Binder design against Stage V sporulation protein S

This site on the bacterial Stage V sporulation protein S posed a mixed chemical problem. Hydrophobic side chains from a helix and its neighbouring strands lay beside polar amides, charged residues and stretches of exposed backbone. A binder had to cover the nonpolar surface while accommodating the polar groups around it.

Target sequence: MEILKVSSKSNPNKVAGAIAGVISKNEQVELQAIGAGAVNQAVKAVAIASRFLREQGTKVYMVPGFVEIQIGEEMRTGITIKIVSEKDEIK

Starting binder, a three-helix minibinder of 67 residues: HRTFAEVLDLFLSTDDPKVGLRFLRELLEASEESGDDSDEARRAMRAMRELIRLQAAQVAADEAAAY

Backbone model:
């Protein structure tokens, strides 16, 4: 399982490339994002990666979740997106 | 009204999370209106609903912190 931390300044295309690379190696990946801006970039990255991987014959789907992270004295809910691949059988 | 592909392009073009959340809701609505009830489609829509709920909470938290 590879963990990819996404920020509001992340480039969705670069993050999508990282997702595709991990999935192509038959590994699992989870994106983690705190804050609405980071989540927006993460979802864009998933959409881009999903489109690319489908063109390569790999179906993926996402499993959204959350994680509570302590920041100072406050707890902040971070969003997780686990990417799961379903490879098409060619033979 | 906008097609799924048009809304997806708009979503990918915005860095504003409030605008992005609106487009995600539009994508879900378009998916639901398609009538596709395959297992793959149901799983995707369920994931989108969960993501929309989680992102709405993040947007609200960010707006509260801005003041």
């Amino acid at each position: 399982m590879e963990i990819l931390k996404v920020s509001s300044k992340s480039n969705p295309n670069k993050v999508a490339g990282a997702i595709a690379g991990v999935i192509s190696k038959n590994e699992q990946v989870e994106l983690q994002a705190i804050g609405a801006g980071a989540v927006n970039q993460a979802v864009k990255a998933v959409a881009i990666a999903s489109r690319f991987l489908r063109e390569q014959g790999t179906k993926v789907y996402m499993v959204p979740g959350f994680v509570e992270i302590q920041i100072g004295e406050e707890m902040r809910t971070g969003i997780t997106i686990k990417i799961v691949s379903e490879k098409d059988e060619i033979k | 009204h906008r097609t799924f592909a048009e809304v997806l392009d708009l979503f990918l073009s915005t860095d504003d999370p409030k605008v992005g959340l609106r487009f995600l809701r539009e994508l879900l609505e378009a998916s639901e209106e398609s009538g596709d009830d395959s297992d793959e489609a149901r799983r995707a829509m369920r994931a989108m609903r969960e993501l929309i709920r989680l992102q709405a909470a993040q947007v609200a938290a960010d707006e509260a912190a801005a003041y």

All structures and outcomes here were computed, and none was checked by experiment.

At the start, the binder's first helix, the following loop and the second helix faced the target helix running from Ala36 through Ile48. The binder's third helix crossed the target's strands at Tyr61, Met62, Pro64 and Ile79, then reached target Gly35 and Ala36. A script chose the substitutions, and each candidate was made from and compared with the parent, the best design up to that point.

1. S31A+Q55F left predicted affinity about the same, and the parent was retained. Binder Gln55, in the third helix, had hydrogen-bonded to the backbone of target Ala36 and rested against Ala36 and Val39. Phenylalanine gave up the bond but extended the packing to target Asn40, possibly an even trade. Binder position 31 had no stable contact in either form.

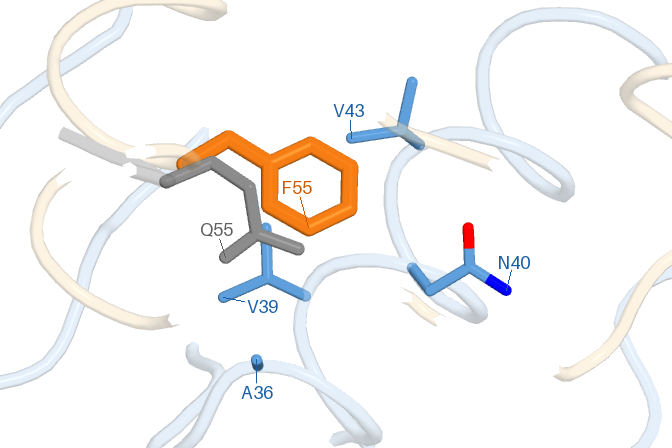
Q55F beside target Ala36, Val39, Asn40 and Val43, with the old side chain in gray, the new one in orange and target residues in blue. Here and below, any dashes link polar atoms that lie close in one sampled model; only those that persist from model to model count as bonds in the text.

2. With L12W+R43G+D62W, the modelled interaction became far weaker. In the parent, Leu12 lay against target Lys44 and Ile48, while binder Arg43 and Asp62 formed salt bridges with target Glu86 and Arg76, respectively. The candidate could not be placed reliably on the target. Added bulk, lost charge pairs and a helix-destabilizing glycine were all plausible causes.

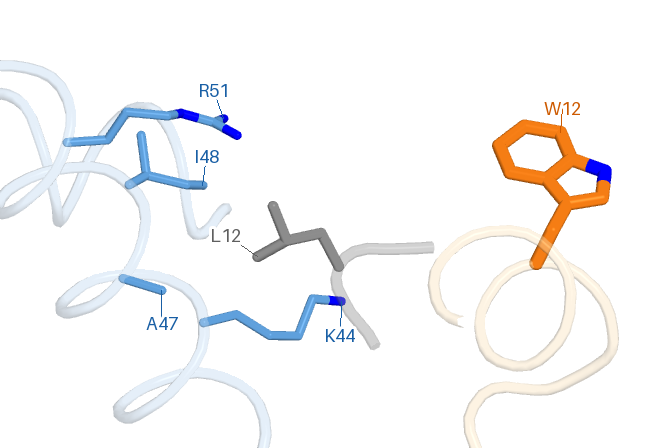
L12W overlaid on the parent's pose, with target Lys44, Ala47, Ile48 and Arg51.

3. F11V+D62I sharply lowered predicted affinity. The ring of binder Phe11, in the first helix, had covered target Val43 and Lys44, and binder Asp62 had bonded to the backbone of target Ala36. Valine has less reach, and an isoleucine side chain cannot hydrogen-bond. Either could have mattered, but no dependable model of the complex emerged.

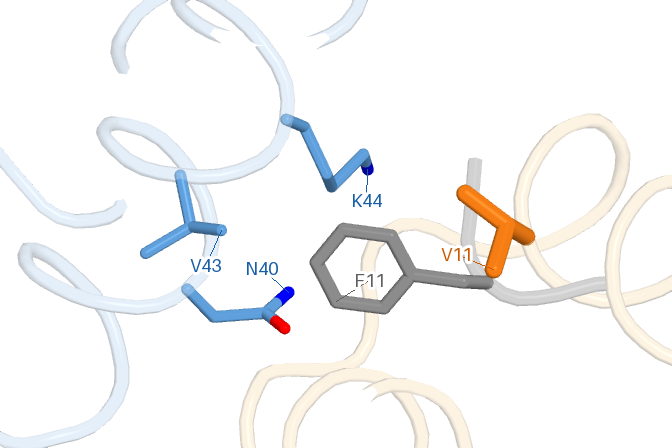
F11V overlaid on the parent's pose, with target Asn40, Val43 and Lys44.

4. F23Y+Q58M+Y67Q raised predicted affinity and became the parent. In the third helix, Met58 lost glutamine's hydrogen bonds to the backbone of target Gly35 and Thr77 but still nestled against Gly35, Ala36 and Ile79. Contact with target Pro64 passed from binder Ala47 to Leu54. A flexible nonpolar chain may have suited the patch around position 58 because it costs less to remove from water than an amide. Binder positions 23 and 67 made no lasting contact, though their contribution could not be excluded.

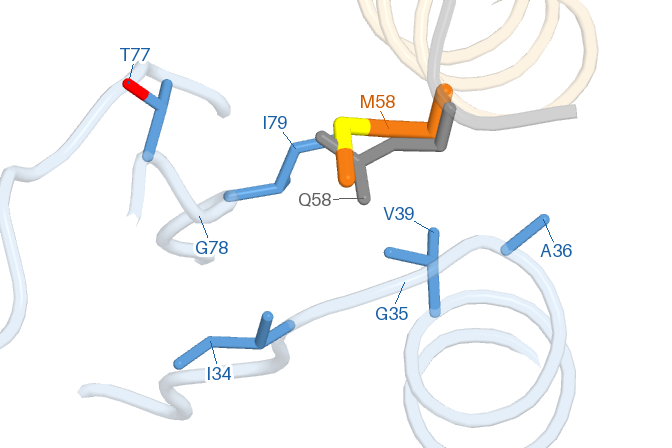
Q58M among target Ile34, Gly35, Ala36, Val39, Thr77, Gly78 and Ile79.

5. A47I+D62H made the modelled interaction much weaker. Binder Ile47, in the third helix, touched target Tyr61 as well as Met62, which alanine had already reached. Binder His62 lost the bond to the backbone of target Ala36 and found no steady partner. That loss, or crowding by the branched isoleucine, may have outweighed the added packing.

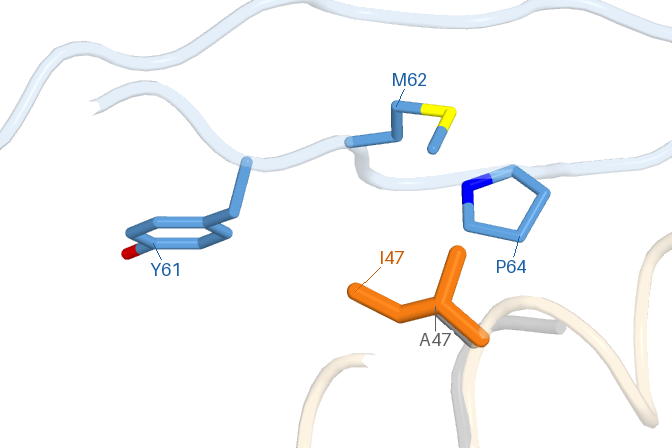
A47I beside target Tyr61, Met62 and Pro64.

6. After V59I, predicted affinity was essentially unchanged, and the parent stayed. Valine and isoleucine alike only grazed target Ala36 from this position late in the third helix, so the extra carbon apparently had little surface to cover.

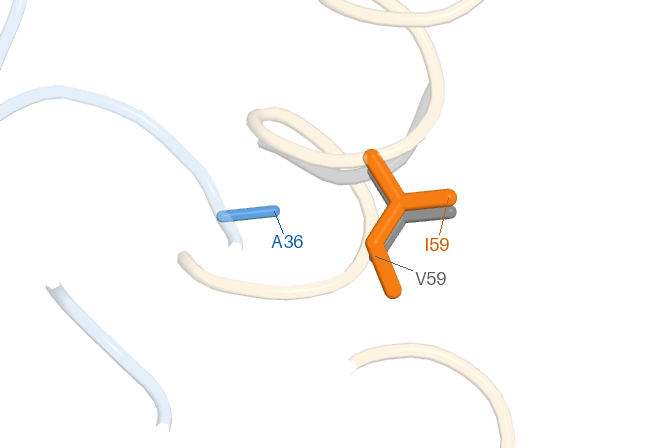
V59I beside target Ala36.

7. Predicted affinity fell with E50I+Q55L. Binder Ile50 met target Pro64 as glutamate had, while binder Leu55 stayed against target Ala36 and Val39 without glutamine's backbone hydrogen bond. Binder Leu54 also left target Pro64 and Gly65, although binder Ala47 regained Pro64. The more hydrophobic side chains reached no new target residues, which may have left the lost bond uncompensated.

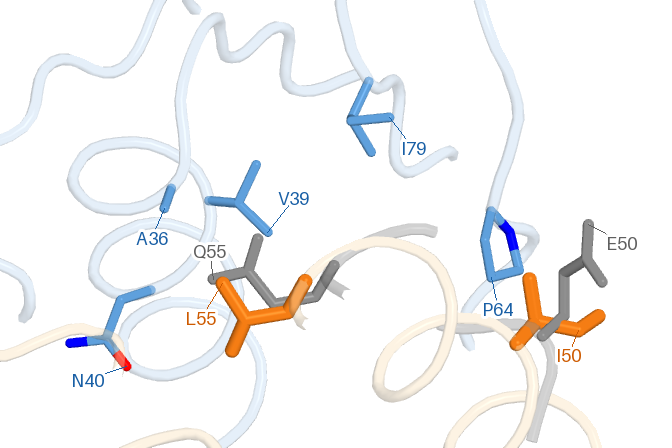
E50I+Q55L with target Ala36, Val39, Asn40, Pro64 and Ile79.

8. D16S+D62Y weakened the modelled interaction. Binder position 16, in the loop after the first helix, only brushed target Asn40 before and after. Tyr62 lost aspartate's bond to target Ala36 and made no stable contact, and binder Asp15 lost its hydrogen bond to target Gln41. Aspartate is well suited to the exposed backbone NH groups at the start of a helix, where Ala36 sat, so position 62 was a reasonable suspect, though the loop substitution may also have contributed.

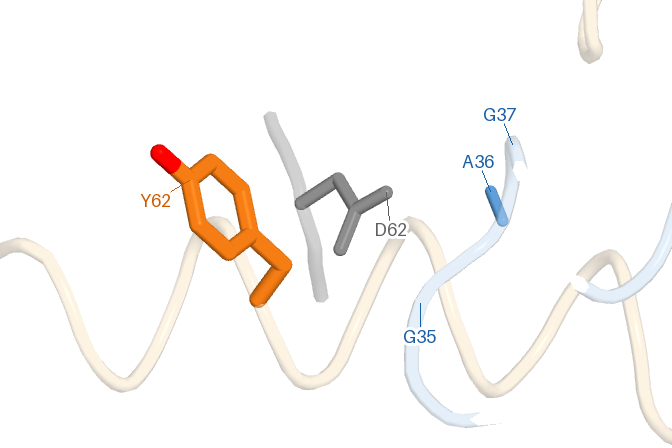
D62Y near target Gly35, Ala36 and Gly37.

9. E50R made no appreciable difference to predicted affinity and was not carried forward. Arginine leaned on target Pro64 just as glutamate had, and a salt bridge appeared elsewhere between binder Asp9 and target Arg51. Tolerance of a charge reversal suggested that the contact at position 50 relied on the side chain's hydrocarbon stem more than its tip.

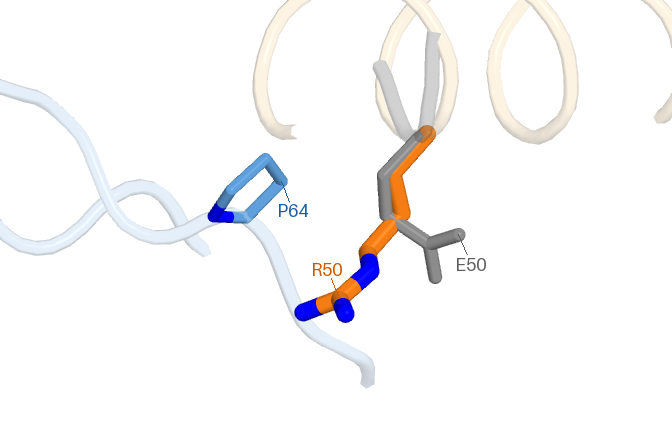
E50R beside target Pro64.

10. With M58W, predicted affinity fell steeply. Tryptophan kept contact with target Gly35 and Ala36 and spread onto Ile34, Arg76, Thr77 and Gly78, but left Ile79. Along the same helix, binder Glu50 and Leu54 came away from target Pro64, and Leu54 from target Gly65 as well. The rigid ring probably gained its wider reach by unseating the helix from the strands.

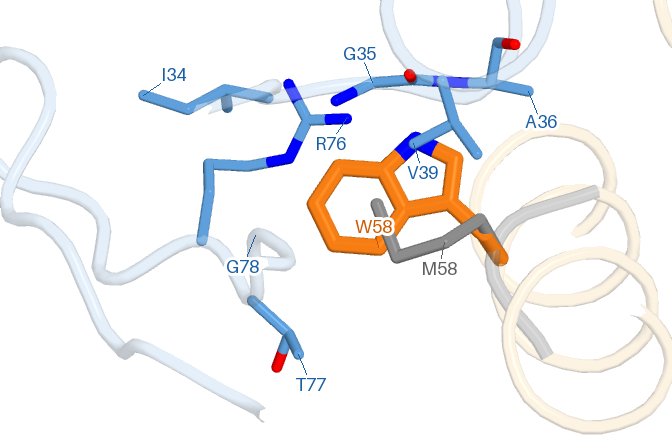
M58W among target Ile34, Gly35, Ala36, Val39, Arg76, Thr77 and Gly78.

11. Q55L on its own gave a weaker modelled interaction. Leucine preserved the packing against target Ala36 and Val39, and the only contact lost was the hydrogen bond to the Ala36 backbone. This implied that the bond was useful, and that Q55L could account for the decline in candidate 7. Phenylalanine in candidate 1 may have offset the same loss by reaching target Asn40.

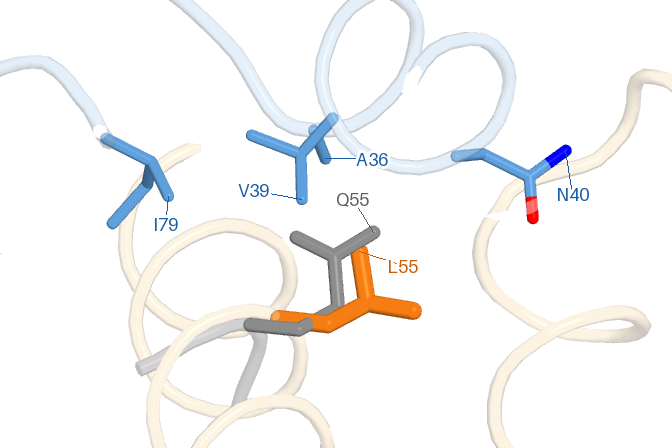
Q55L with target Ala36, Val39, Asn40 and Ile79.

12. M45R strengthened the modelled interaction, and this candidate became the parent. Neither methionine nor arginine at this third-helix position made a steady contact with the target, so the contacts did not explain the gain. An effect on the binder's own surface or helix stability was possible.

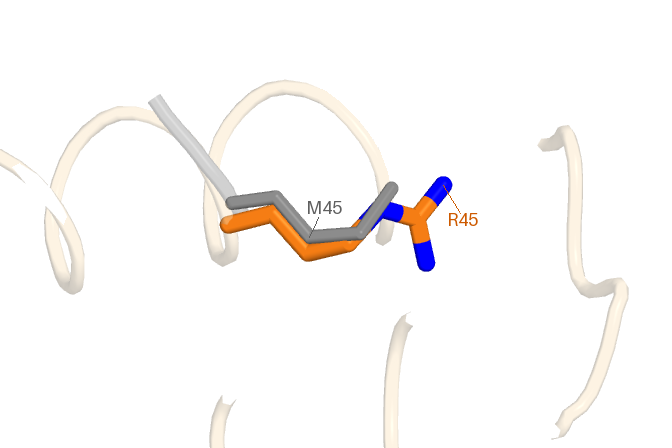
M45R on the binder, with no target residue near enough to be drawn.

13. P17L brought a large fall in predicted affinity. Binder Pro17, at the start of the second helix, had fitted against target Ala36 and Gly37. Leucine held those contacts and added target Asn40, but the adjoining binder loop lost its hydrogen bonds from Thr14 to target Asn40 and from Asp15 to target Gln41. Binder Leu51 also left target Val43. Proline's compact ring and restricted backbone probably helped to position the loop.

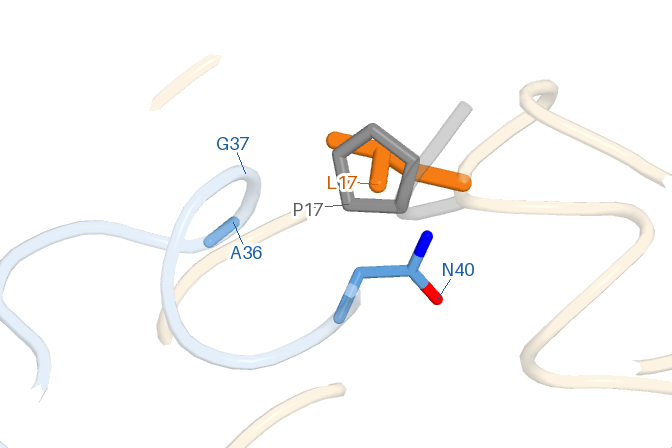
P17L beside target Ala36, Gly37 and Asn40.

14. Predicted affinity rose with F11Y+M48L, and both substitutions passed into the parent. Binder Tyr11 kept the aromatic contact with target Val43 and Lys44 and added a hydrogen bond to the backbone of Asn40. The backbone of binder Leu12 gained a bond to target Lys44, while binder Leu51 lost touch with target Ile81. A hydroxyl that added a polar contact without sacrificing packing was the likeliest explanation, but M48L, which made no steady contact, was not tested separately.

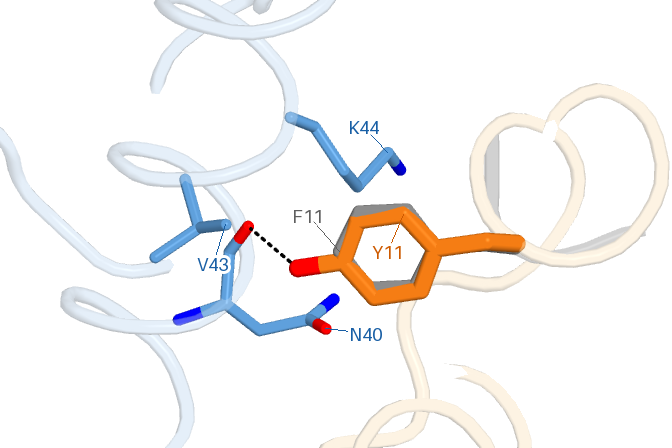
F11Y beside target Asn40, Val43 and Lys44.

15. The modelled interaction became much weaker with L12D+D62I. No trustworthy arrangement of the complex was obtained, leaving only the parent's contacts as a guide. Aspartate put a charge where binder Leu12 had covered target Ile48 and Lys44, and isoleucine removed the carboxylate that bonded to target Ala36. Any attraction between the new aspartate and the lysine was apparently insufficient to compensate.

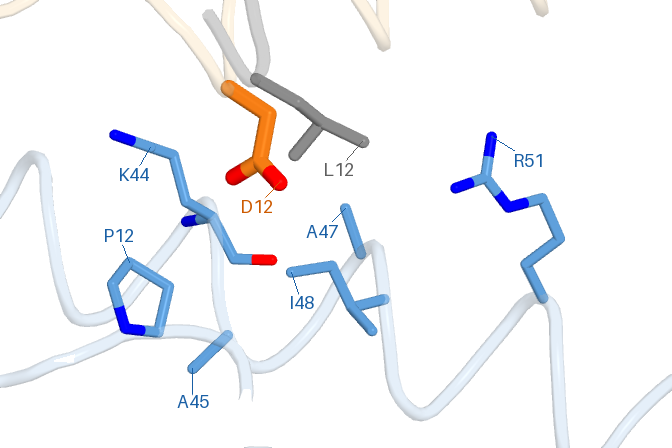
L12D overlaid on the parent's pose, with target Pro12, Lys44, Ala45, Ala47, Ile48 and Arg51.

16. Q55Y+V59I+D62E lowered predicted affinity greatly. Binder Tyr55 reached target Asn40 but lost the bond to Ala36, which binder Ile59 only skimmed. Binder Glu62 kept its own bond to that backbone and touched target Gly35. Further away, binder Leu12 and Asp15 lost hydrogen bonds, and Pro17 parted from target Gly37. Since V59I and an aromatic residue at 55 had been tolerated in earlier parents, the tyrosine hydroxyl, the longer acid or the combination may have been responsible.

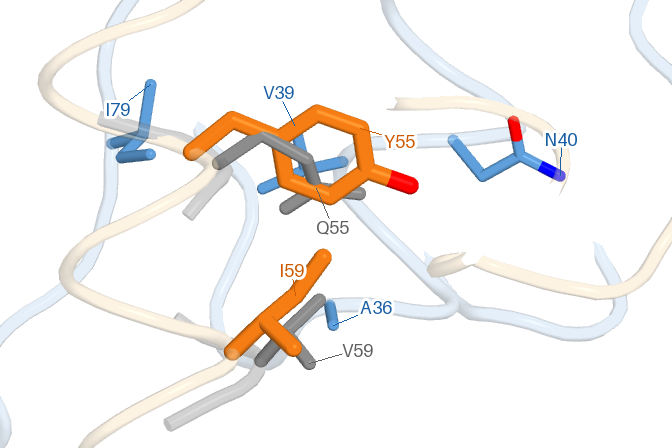
Q55Y+V59I with target Ala36, Val39, Asn40 and Ile79.

17. For P17L+G20N, the modelled interaction was far weaker. Binder Gly20, in the second helix, had scarcely met target Asn40, whereas asparagine hydrogen-bonded to Asn40 and Lys44. Binder Leu17 exchanged target Gly37 for Asn40. Meanwhile, binder Tyr11 and Thr14 lost their bonds to target Asn40, and binder Leu12 its bond to Lys44. The new bonds seemed to come at the expense of existing ones and did not rescue P17L.

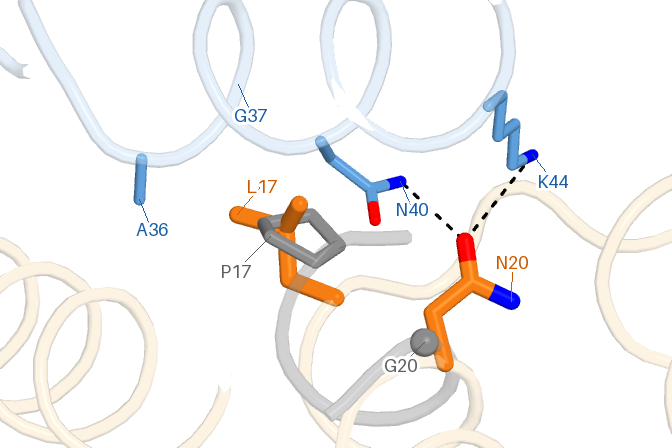
P17L+G20N with target Ala36, Gly37, Asn40 and Lys44.

18. Predicted affinity fell sharply with P17K. Lysine made no stable contact in place of proline's fit against target Ala36 and Gly37, and the binder shifted on the target. Binder Tyr11, Leu12 and Thr14 lost the same hydrogen bonds as in candidate 17. Similar damage from a nonpolar and a charged replacement pointed to the loss of proline itself.

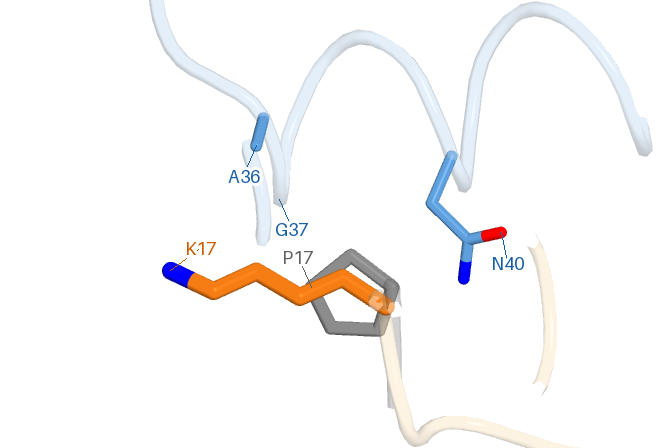
P17K near target Ala36, Gly37 and Asn40.

19. E40I+L51V+M58E left the modelled interaction much weaker. Binder Ile40 touched target Tyr61 and Glu86 but lost glutamate's salt bridge to Arg54, and binder Arg43 switched from target Glu86 to Glu89. Binder Val51 and Glu58 kept their predecessors' neighbours, although one was shorter and the other brought a charge against target Ile79. Lost charge pairing, looser packing and a partly buried carboxylate could each have contributed.

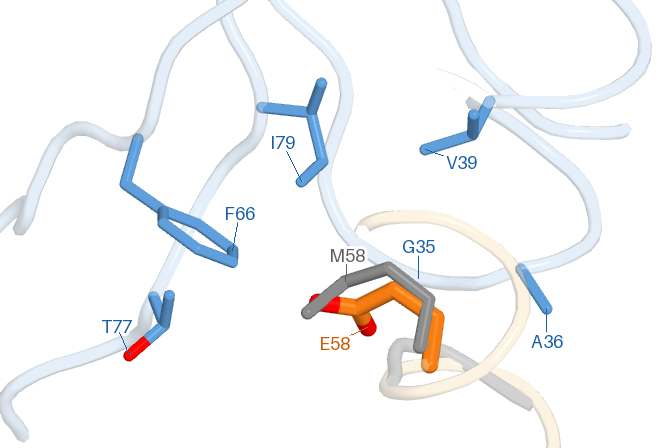
M58E among target Gly35, Ala36, Val39, Phe66, Thr77 and Ile79.

The best design overall was candidate 14, which carried F11Y+F23Y+M45R+M48L+Q58M+Y67Q relative to the start. Its predicted affinity was far higher than that of the starting binder, and its interface was modelled with confidence.

Final sequence: HRTFAEVLDLYLSTDDPKVGLRYLRELLEASEESGDDSDEARRARRALRELIRLQAAMVAADEAAAQ

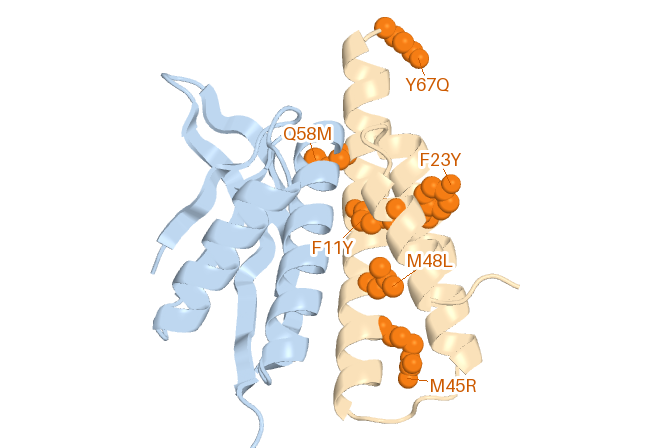
The whole final complex, with the target in pale blue, the binder in pale orange and side chains that differ from the start as orange spheres.

Along the target helix, the predictions favored close packing combined with backbone hydrogen bonds. The preferred binder had an aromatic ring at 11 over target Val43 and Lys44, with tyrosine also bonding to Asn40, and leucine at 12 against target Ile48. Binder Thr14 and Asp15 supplied polar partners for target Asn40, Gln41 and Lys44. Proline at binder position 17 had particularly direct support, since each single replacement greatly weakened the modelled interaction.

Across the strands, the favored design laid binder Ala47, Leu51, Leu54 and a flexible Met58 over the nonpolar surface of target Met62, Pro64 and Ile79. Polar residues flanked this strip, with binder Glu40 and Arg43 pairing with target Arg54 and Glu86, and binder Gln55 and Asp62 bonding to the backbone of target Ala36. Every candidate that replaced Asp62 lost predicted affinity, though each carried other substitutions too. Binder positions 50 and 59 tolerated arginine and isoleucine, respectively, and arginine was favored at 45 without an evident contact. The predictions argued against replacing Pro17, against tryptophan at 58 and against leucine at 55, and less directly against a small residue at 11, bulk at 12 or 47, and an acid at 12 or 58. Larger side chains that reached new target residues were generally disfavored when established packing or hydrogen bonds gave way elsewhere.